# Editing a nanobody against enamine/imine deaminase

The target, enamine/imine deaminase: MKKVINTNLAPKAIGPYSQAIMLEDLLFASGQIAIDPKKGEIVEGGIEAQTSQVMENIKNILSAAEMDFSNIIKTTIFLTDLNNFSLVNDIYGGYFTKEPPARSCVEVSRLPKGALIEIEVIAQK

The starting nanobody, numbered sequentially along its chain: DVQLQESGGGLVQAGGSLRLSCAASGSLLDMNIVGWWRQAPGKEREFVARIFRTGKIKLADSVKGRFTISIDSAENTLALQMNRLKPEDTAVYYCFALKGRYYWGQGTQVTVSS

Predicted complex (target, then binder):
Amino acid sequence: MKKVINTNLAPKAIGPYSQAIMLEDLLFASGQIAIDPKKGEIVEGGIEAQTSQVMENIKNILSAAEMDFSNIIKTTIFLTDLNNFSLVNDIYGGYFTKEPPARSCVEVSRLPKGALIEIEVIAQK
Amino acid sequence: DVQLQESGGGLVQAGGSLRLSCAASGSLLDMNIVGWWRQAPGKEREFVARIFRTGKIKLADSVKGRFTISIDSAENTLALQMNRLKPEDTAVYYCFALKGRYYWGQGTQVTVSS
């Protein structure tokens, strides 16, 4: 039986999707872009600030499911410019203390609201 | 909000050393990036050094081998050890931190006389 995960500490769902769905002990989170959940706008400061805000949004969704970054088993990173990958790694990697999750990283033509980065995660309790 | 306050600037002769310190109201270890920028008179701000949350350190080419950046977790301060200073290092040095947005200190003056 699936359960909807919802929190005000991450960007609200403004379309036909949930912030995350939990099925048994597996969490499937929607891709996060760098929206400040209080302002409803993408943060200023380019790829570094956007990566930071994306990771904070993911943190808050995980917390709403009583999880943390150690529960993540898979991430998918969407970038509009793969030249940013090394810098993204330097911020992203700081959230994983031991064995990082499985990962895909790809370049895409565009992301919602002109975002530079989007990350989706699958986690297990 | 994170508040940052620099200290340790001053006047030093070329070849000398200074140690800058930056005190923070929030945990520096929780920041995605912490570091130093500088701005010389009439010039744009210039990157100096930074530490990522992973522990990775990046230094500007102009200061490699002379400057060392570190975090004192017990004191929650960011340090910049500056050795073999040159007149070209004269600038206002700014501490910064990134978590969601950038936070900046007010700056501390470093003057290197020949």

All structures and binding outcomes here came from computer predictions, and none was measured.

## 1. F52R and G100P

The starting nanobody served as the template. Its F52, in CDR2, rested against target L87 and D90, while G100, in CDR3, made a backbone hydrogen bond to target S52.

Our model suggested that F52R with G100P severely hindered recognition, leaving no reliable binding pose. Arginine put a charge beside a leucine, and proline restricts the backbone and lacks an amide hydrogen. Either could have been responsible.

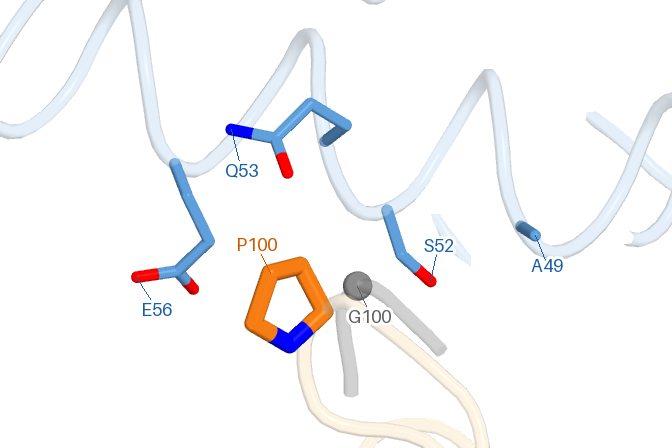
G100P near target S52, Q53 and E56, with the old side chain in gray, the new one in orange and target residues in blue. These views use one predicted model apiece and draw its polar contacts as dashes; only those that persist from model to model count as bonds in the text.

## 2. R53K, K56R and G100S

In CDR2, R53 lay against target G94 and Y95 and hydrogen-bonded to both, while K56 formed a salt bridge with target D90. G100 offered only its backbone to target S52.

Bearing R53K, K56R and G100S, the binder was predicted to bind more strongly, and it became the template. K53 touched only target G94, R56 kept the salt bridge, and S100 gained a hydrogen bond and packing with target Q53. Elsewhere, binder K99 picked up a backbone hydrogen bond to target S52, and binder Y102 lost its hydrogen bond to target E48. Reaching Q53 may have helped, but the three edits shared the credit.

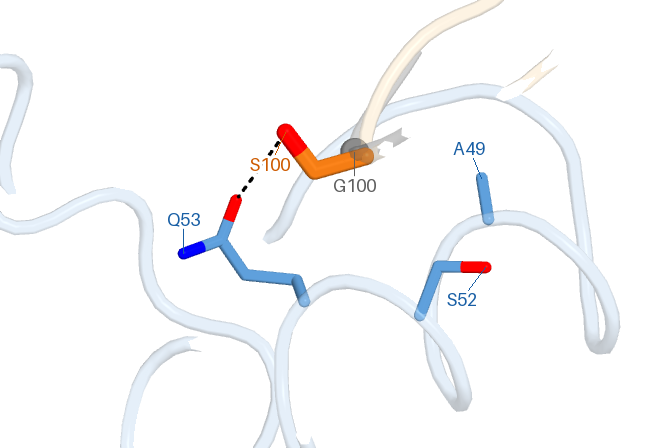
G100S beside target A49, S52 and Q53.

## 3. I33L and T54D

The binder's I33, in CDR1, leaned on target E48, and T54, in CDR2, sat against target G93.

With I33L and T54D, predicted engagement fell far below the template's, and no convincing complex emerged. Aspartate may have been repelled by nearby target D90, or leucine's different branching may have spoiled the fit.

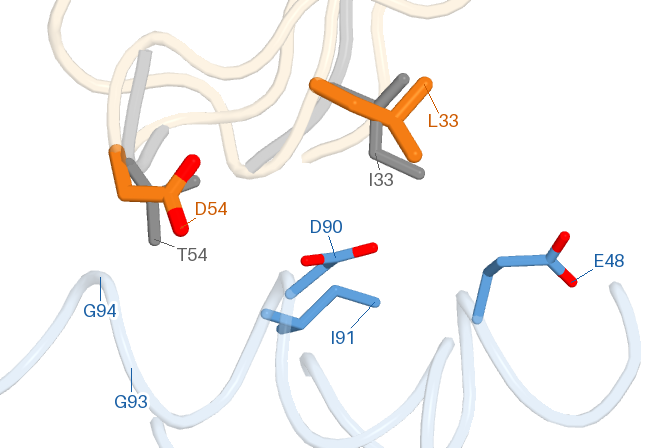
I33L and T54D overlaid on the template's pose, near target E48, D90 and G93.

## 4. T54D and Y102F

This step paired T54D, at the contact with target G93, with Y102F in CDR3, where the tyrosine lay against target G45.

The change was predicted to hurt binding badly, and the pose became uncertain. Two failures now shared T54D, which cast suspicion on the acid, although the loss of tyrosine's hydroxyl could not be ruled out.

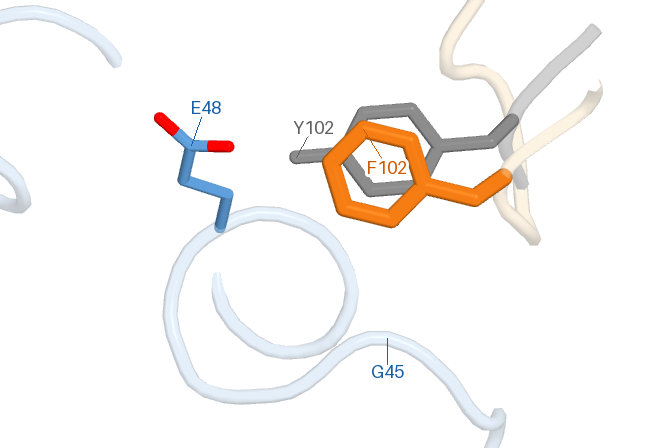
Y102F beside target G45 and E48.

## 5. L98E and Y102W

In CDR3, L98 was nestled against target E48 and A49, and Y102 covered target G45.

Carrying L98E and Y102W, the binder fell far short of the template in the predictions, with no dependable pose. Glutamate would have faced another negative charge at target E48, and tryptophan may have been too bulky.

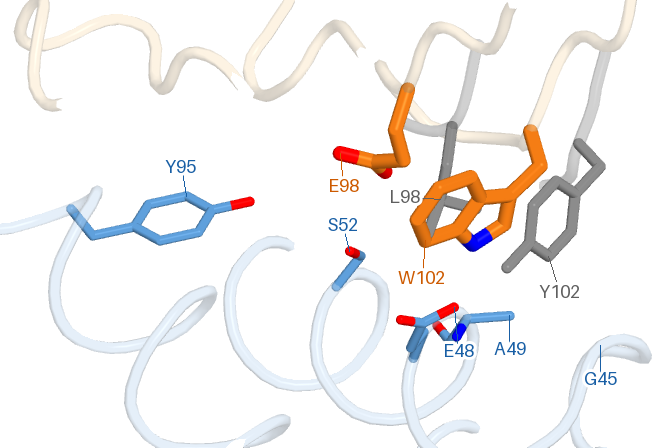
L98E and Y102W near target G45, E48 and A49.

## 6. N32Y and S100N

N32, in CDR1, hydrogen-bonded to target S52 and Y95 and touched target I91 and Y95. The binder's S100 hydrogen-bonded to target Q53.

With N32Y and S100N in place, the binder was expected to bind much worse and could not be placed reliably. A large ring probably could not reproduce the paired hydrogen bonds of N32's compact amide, though S100N may also have contributed.

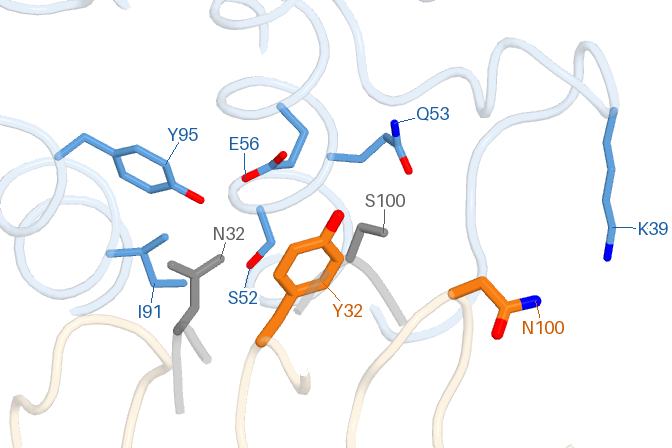
N32Y and S100N among target S52, Q53, I91 and Y95.

## 7. F52I and K53Y

These CDR2 edits replaced F52, which contacted target L87 and D90, and K53, which lay over target G94.

The model suggested that F52I with K53Y greatly weakened recognition, and it found no trustworthy pose. Isoleucine kept the hydrophobic character but gave up the flat ring, so shape may have mattered. The rigid tyrosine was another suspect.

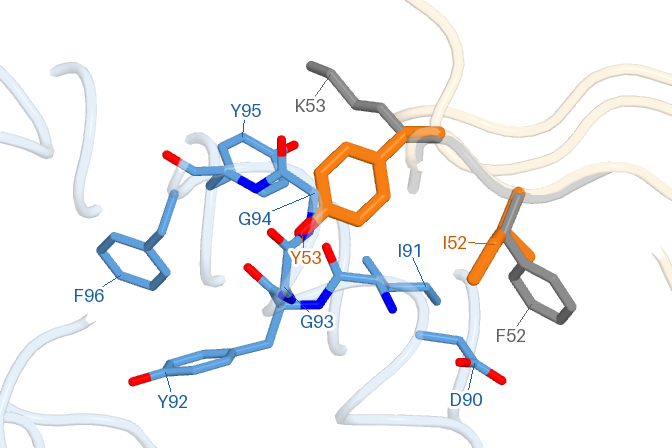
F52I and K53Y overlaid on the template's pose, near target D90, G94 and Y95.

## 8. F52Y and L98H

F52Y added a hydroxyl to the ring touching target L87 and D90. L98H replaced the leucine against target E48 and A49.

With both substitutions, computed binding was far weaker and the pose was unresolved. Each edit made a nonpolar contact more polar, perhaps burying a group that had no hydrogen-bond partner.

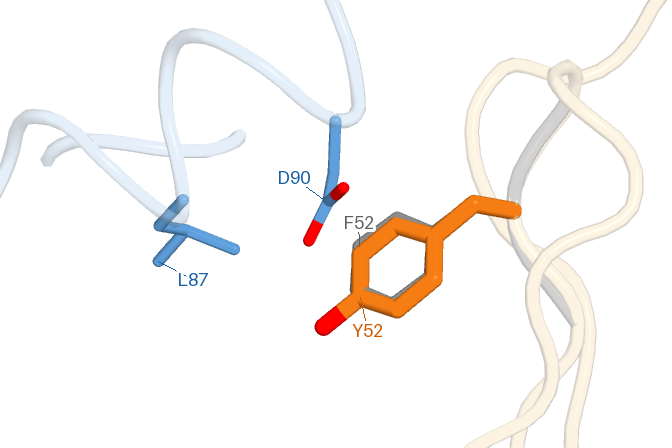
F52Y overlaid on the template's pose, beside target L87 and D90.

## 9. L98N and Y102Q

Amides replaced two CDR3 residues: L98, against target E48 and A49, and Y102, against target G45.

The predicted effect of L98N and Y102Q was a steep drop in engagement, with no credible complex. Both edits removed nonpolar surface, which likely suited the small alanine and glycine opposite better than amides did.

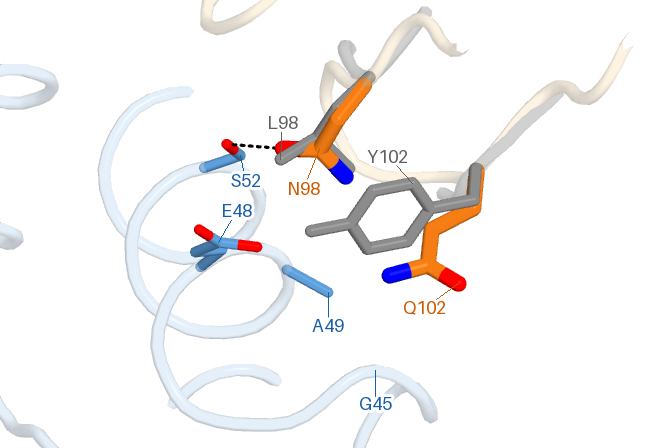
L98N and Y102Q near target G45, E48 and A49.

## 10. T54V, S100I and Y102G

In the template, T54 touched target G93, S100 hydrogen-bonded to target Q53, and Y102 rested on target G45.

Together, T54V, S100I and Y102G were predicted to damage binding heavily, and the binder had no settled position. All three removed a hydroxyl, and Y102G also deleted an entire ring, so several explanations were possible.

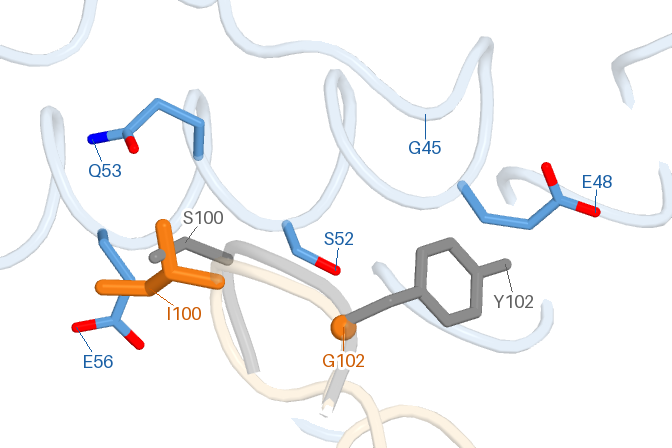
S100I and Y102G near target G45, S52 and Q53.

## 11. N32V, K99N and Y102V

N32 hydrogen-bonded to target S52 and Y95, and Y102 touched target G45. K99, in CDR3, bonded to target S52 through its backbone and formed a salt bridge with target E56, though it also lay near the like-charged target K59.

The N32V, K99N and Y102V variant performed far below the template in the model, without a reliable pose. Losing two hydrogen bonds, a salt bridge and a ring at once was probably too much.

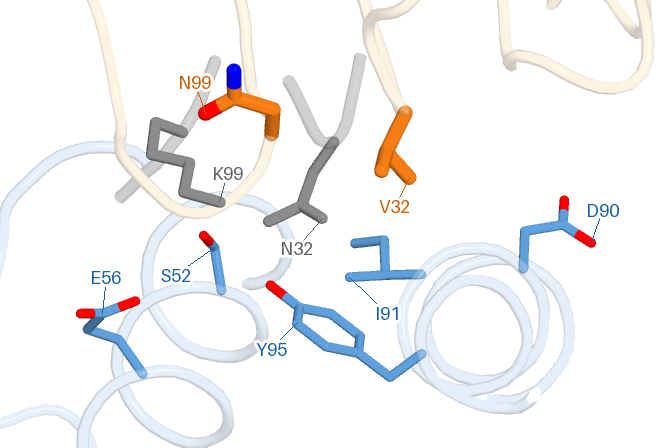
N32V and K99N near target S52, E56 and Y95.

## 12. K53L, K99Y and S100L

The binder's K53 touched target G94, K99 engaged target S52 and E56, and S100 bonded to target Q53.

With K53L, K99Y and S100L in place, the binder was expected to bind about as well as the template, which was retained. L53 still touched target G94, and Y99 hydrogen-bonded to target E56. L100 lay against target Q53 and E56 and made the backbone bond to target S52, while binder N32 lost its packing against target Y95. The new contacts apparently offset those lost, suggesting that neither lysine's charge was indispensable.

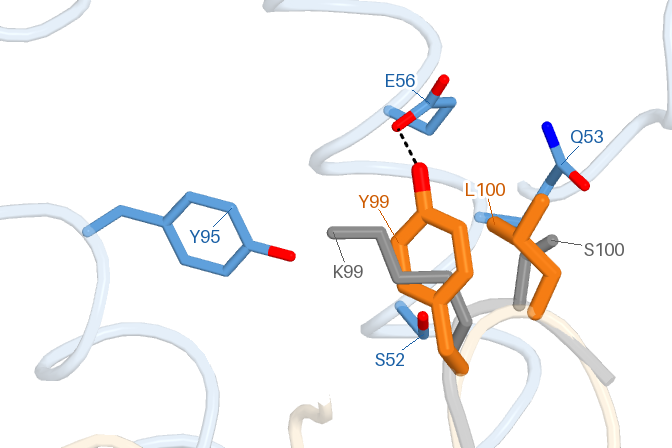
K99Y and S100L beside target S52, Q53 and E56.

## 13. L98I and S100A

L98I moved the branch point of the side chain against target E48 and A49. S100A removed the hydroxyl at the contact with target Q53.

Our model suggested that the pair sharply hindered recognition, yielding no convincing pose. Position 100 had worked without a hydroxyl, as glycine and leucine, so the altered shape at 98 was the likelier cause.

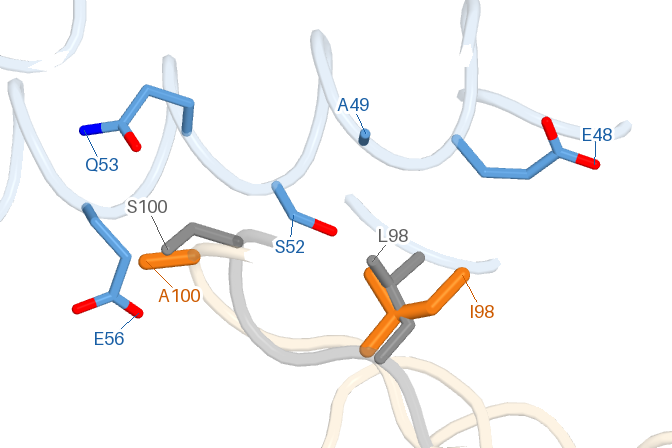
L98I and S100A near target E48, A49 and Q53.

## 14. K58I and K99G

K58, in CDR2, had no lasting contact with the target. K99 had its backbone bond to target S52 and its salt bridge to target E56.

Bearing K58I and K99G, the binder was predicted to bind less strongly. I58 made no regular contact either, and G99 kept the backbone bond but lost the salt bridge. Since tyrosine had also reached target E56, that contact may have mattered more than the charge, although an indirect effect of K58I remained possible.

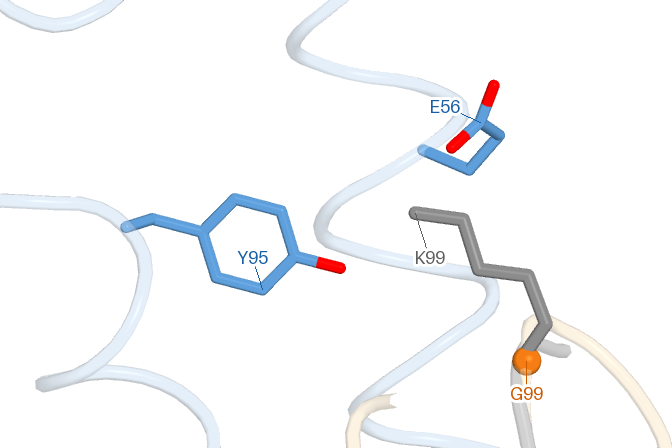
K99G near target E56 and Y95.

## 15. L98I and S100D

L98I, at the contact with target E48 and A49, was now paired with an acid in place of S100, the partner of target Q53.

Computed engagement with L98I and S100D was greatly reduced, and the pose was unreliable. Aspartate may have been repelled by nearby target E56, but L98I had already appeared in one failure.

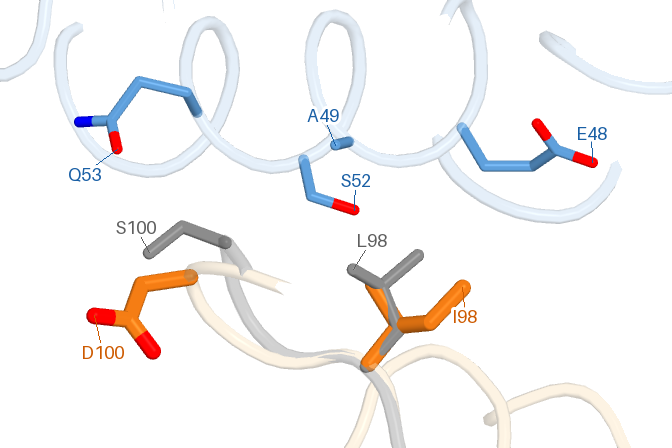
L98I and S100D overlaid on the template's pose, near target E48, A49 and Q53.

## 16. L29S, L98I and Y102Q

L29, in CDR1, made no consistent target contact. L98 touched target E48 and A49, and Y102 touched target G45.

Combining L29S, L98I and Y102Q was predicted to hurt binding severely, with no clear pose. L98I had now failed in three combinations, hinting that leucine's shape mattered, although it was never tested alone.

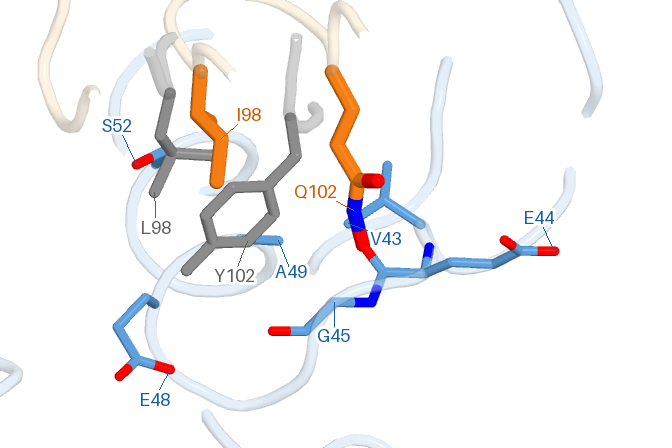
L98I and Y102Q near target G45, E48 and A49.

## 17. N32L and R56H

N32 supplied hydrogen bonds to target S52 and Y95, and R56 supplied the salt bridge to target D90.

The N32L and R56H variant trailed the template by a wide margin in the predictions and had no dependable pose. Leucine resembles asparagine in size but its side chain cannot hydrogen-bond, and histidine is shorter than arginine and mostly neutral. Both polar anchors were probably compromised.

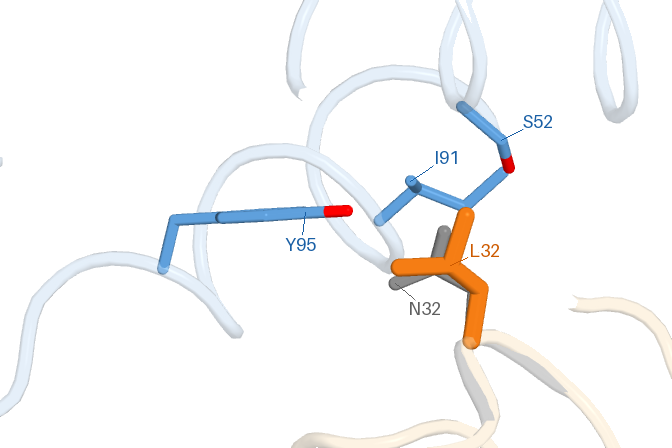
N32L overlaid on the template's pose, beside target S52, I91 and Y95.

## 18. R56K and S100T

R56K restored the original lysine at the salt bridge with target D90. S100T added a methyl group to the residue bonded to target Q53.

With R56K and S100T in place, the binder was expected to bind better, and it became the template. K56 kept the salt bridge and also lay against target D90. T100 gave up the hydrogen bond but touched target S52, Q53 and E56, while binder I33 gained contact with target I91. Closer packing may explain the gain, though the two edits were not separated.

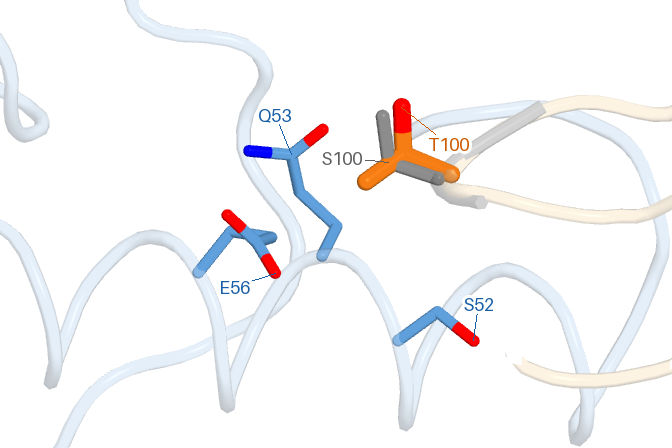
S100T beside target S52, Q53 and E56.

## What this target wants from a binder

The best design came from step 18: DVQLQESGGGLVQAGGSLRLSCAASGSLLDMNIVGWWRQAPGKEREFVARIFKTGKIKLADSVKGRFTISIDSAENTLALQMNRLKPEDTAVYYCFALKTRYYWGQGTQVTVSS

It differed from the start only by R53K and G100T. Its predicted binding was far better, with moderate confidence in the modelled interface.

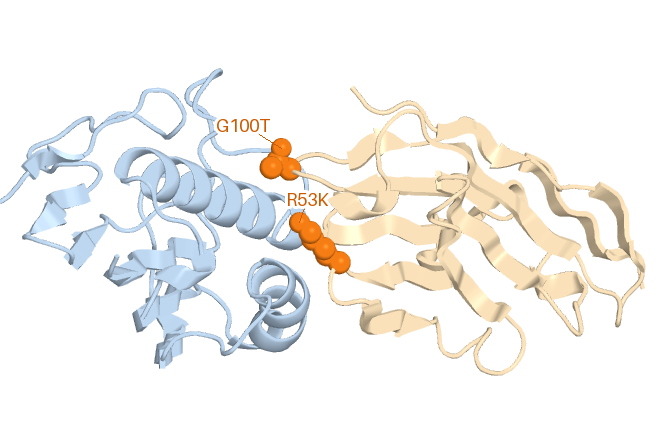
The final complex, with the target in pale blue, the binder in pale orange and the side chains that differ from the start as orange spheres.

The predictions favored a few polar anchors on a largely helical site. These were binder N32, hydrogen-bonding to target S52 and Y95, and three positive residues facing acids: R50 to target E48, K56 to target D90 and K99 to target E56. Arginine also served at 56 and tyrosine was tolerated at 99, while R50 was never varied.

Around those anchors, the predictions favored closely fitting side chains: binder F52 on target L87, D90 and I91, I33 on target E48 and I91, L98 on target E48 and A49, T54 on target G93, and Y102 on target G45. Binder position 53 accepted arginine, lysine or leucine over target G94. Position 100 accepted several residues, and the best design used threonine to span target S52, Q53 and E56.

The predictions argued against adding acids near the target's own, removing the side chain that reached target E56, or replacing binder N32, F52, T54, L98 or Y102, even conservatively. Because every step combined edits, these warnings are inferences from recurring patterns, and no single substitution was shown to be at fault.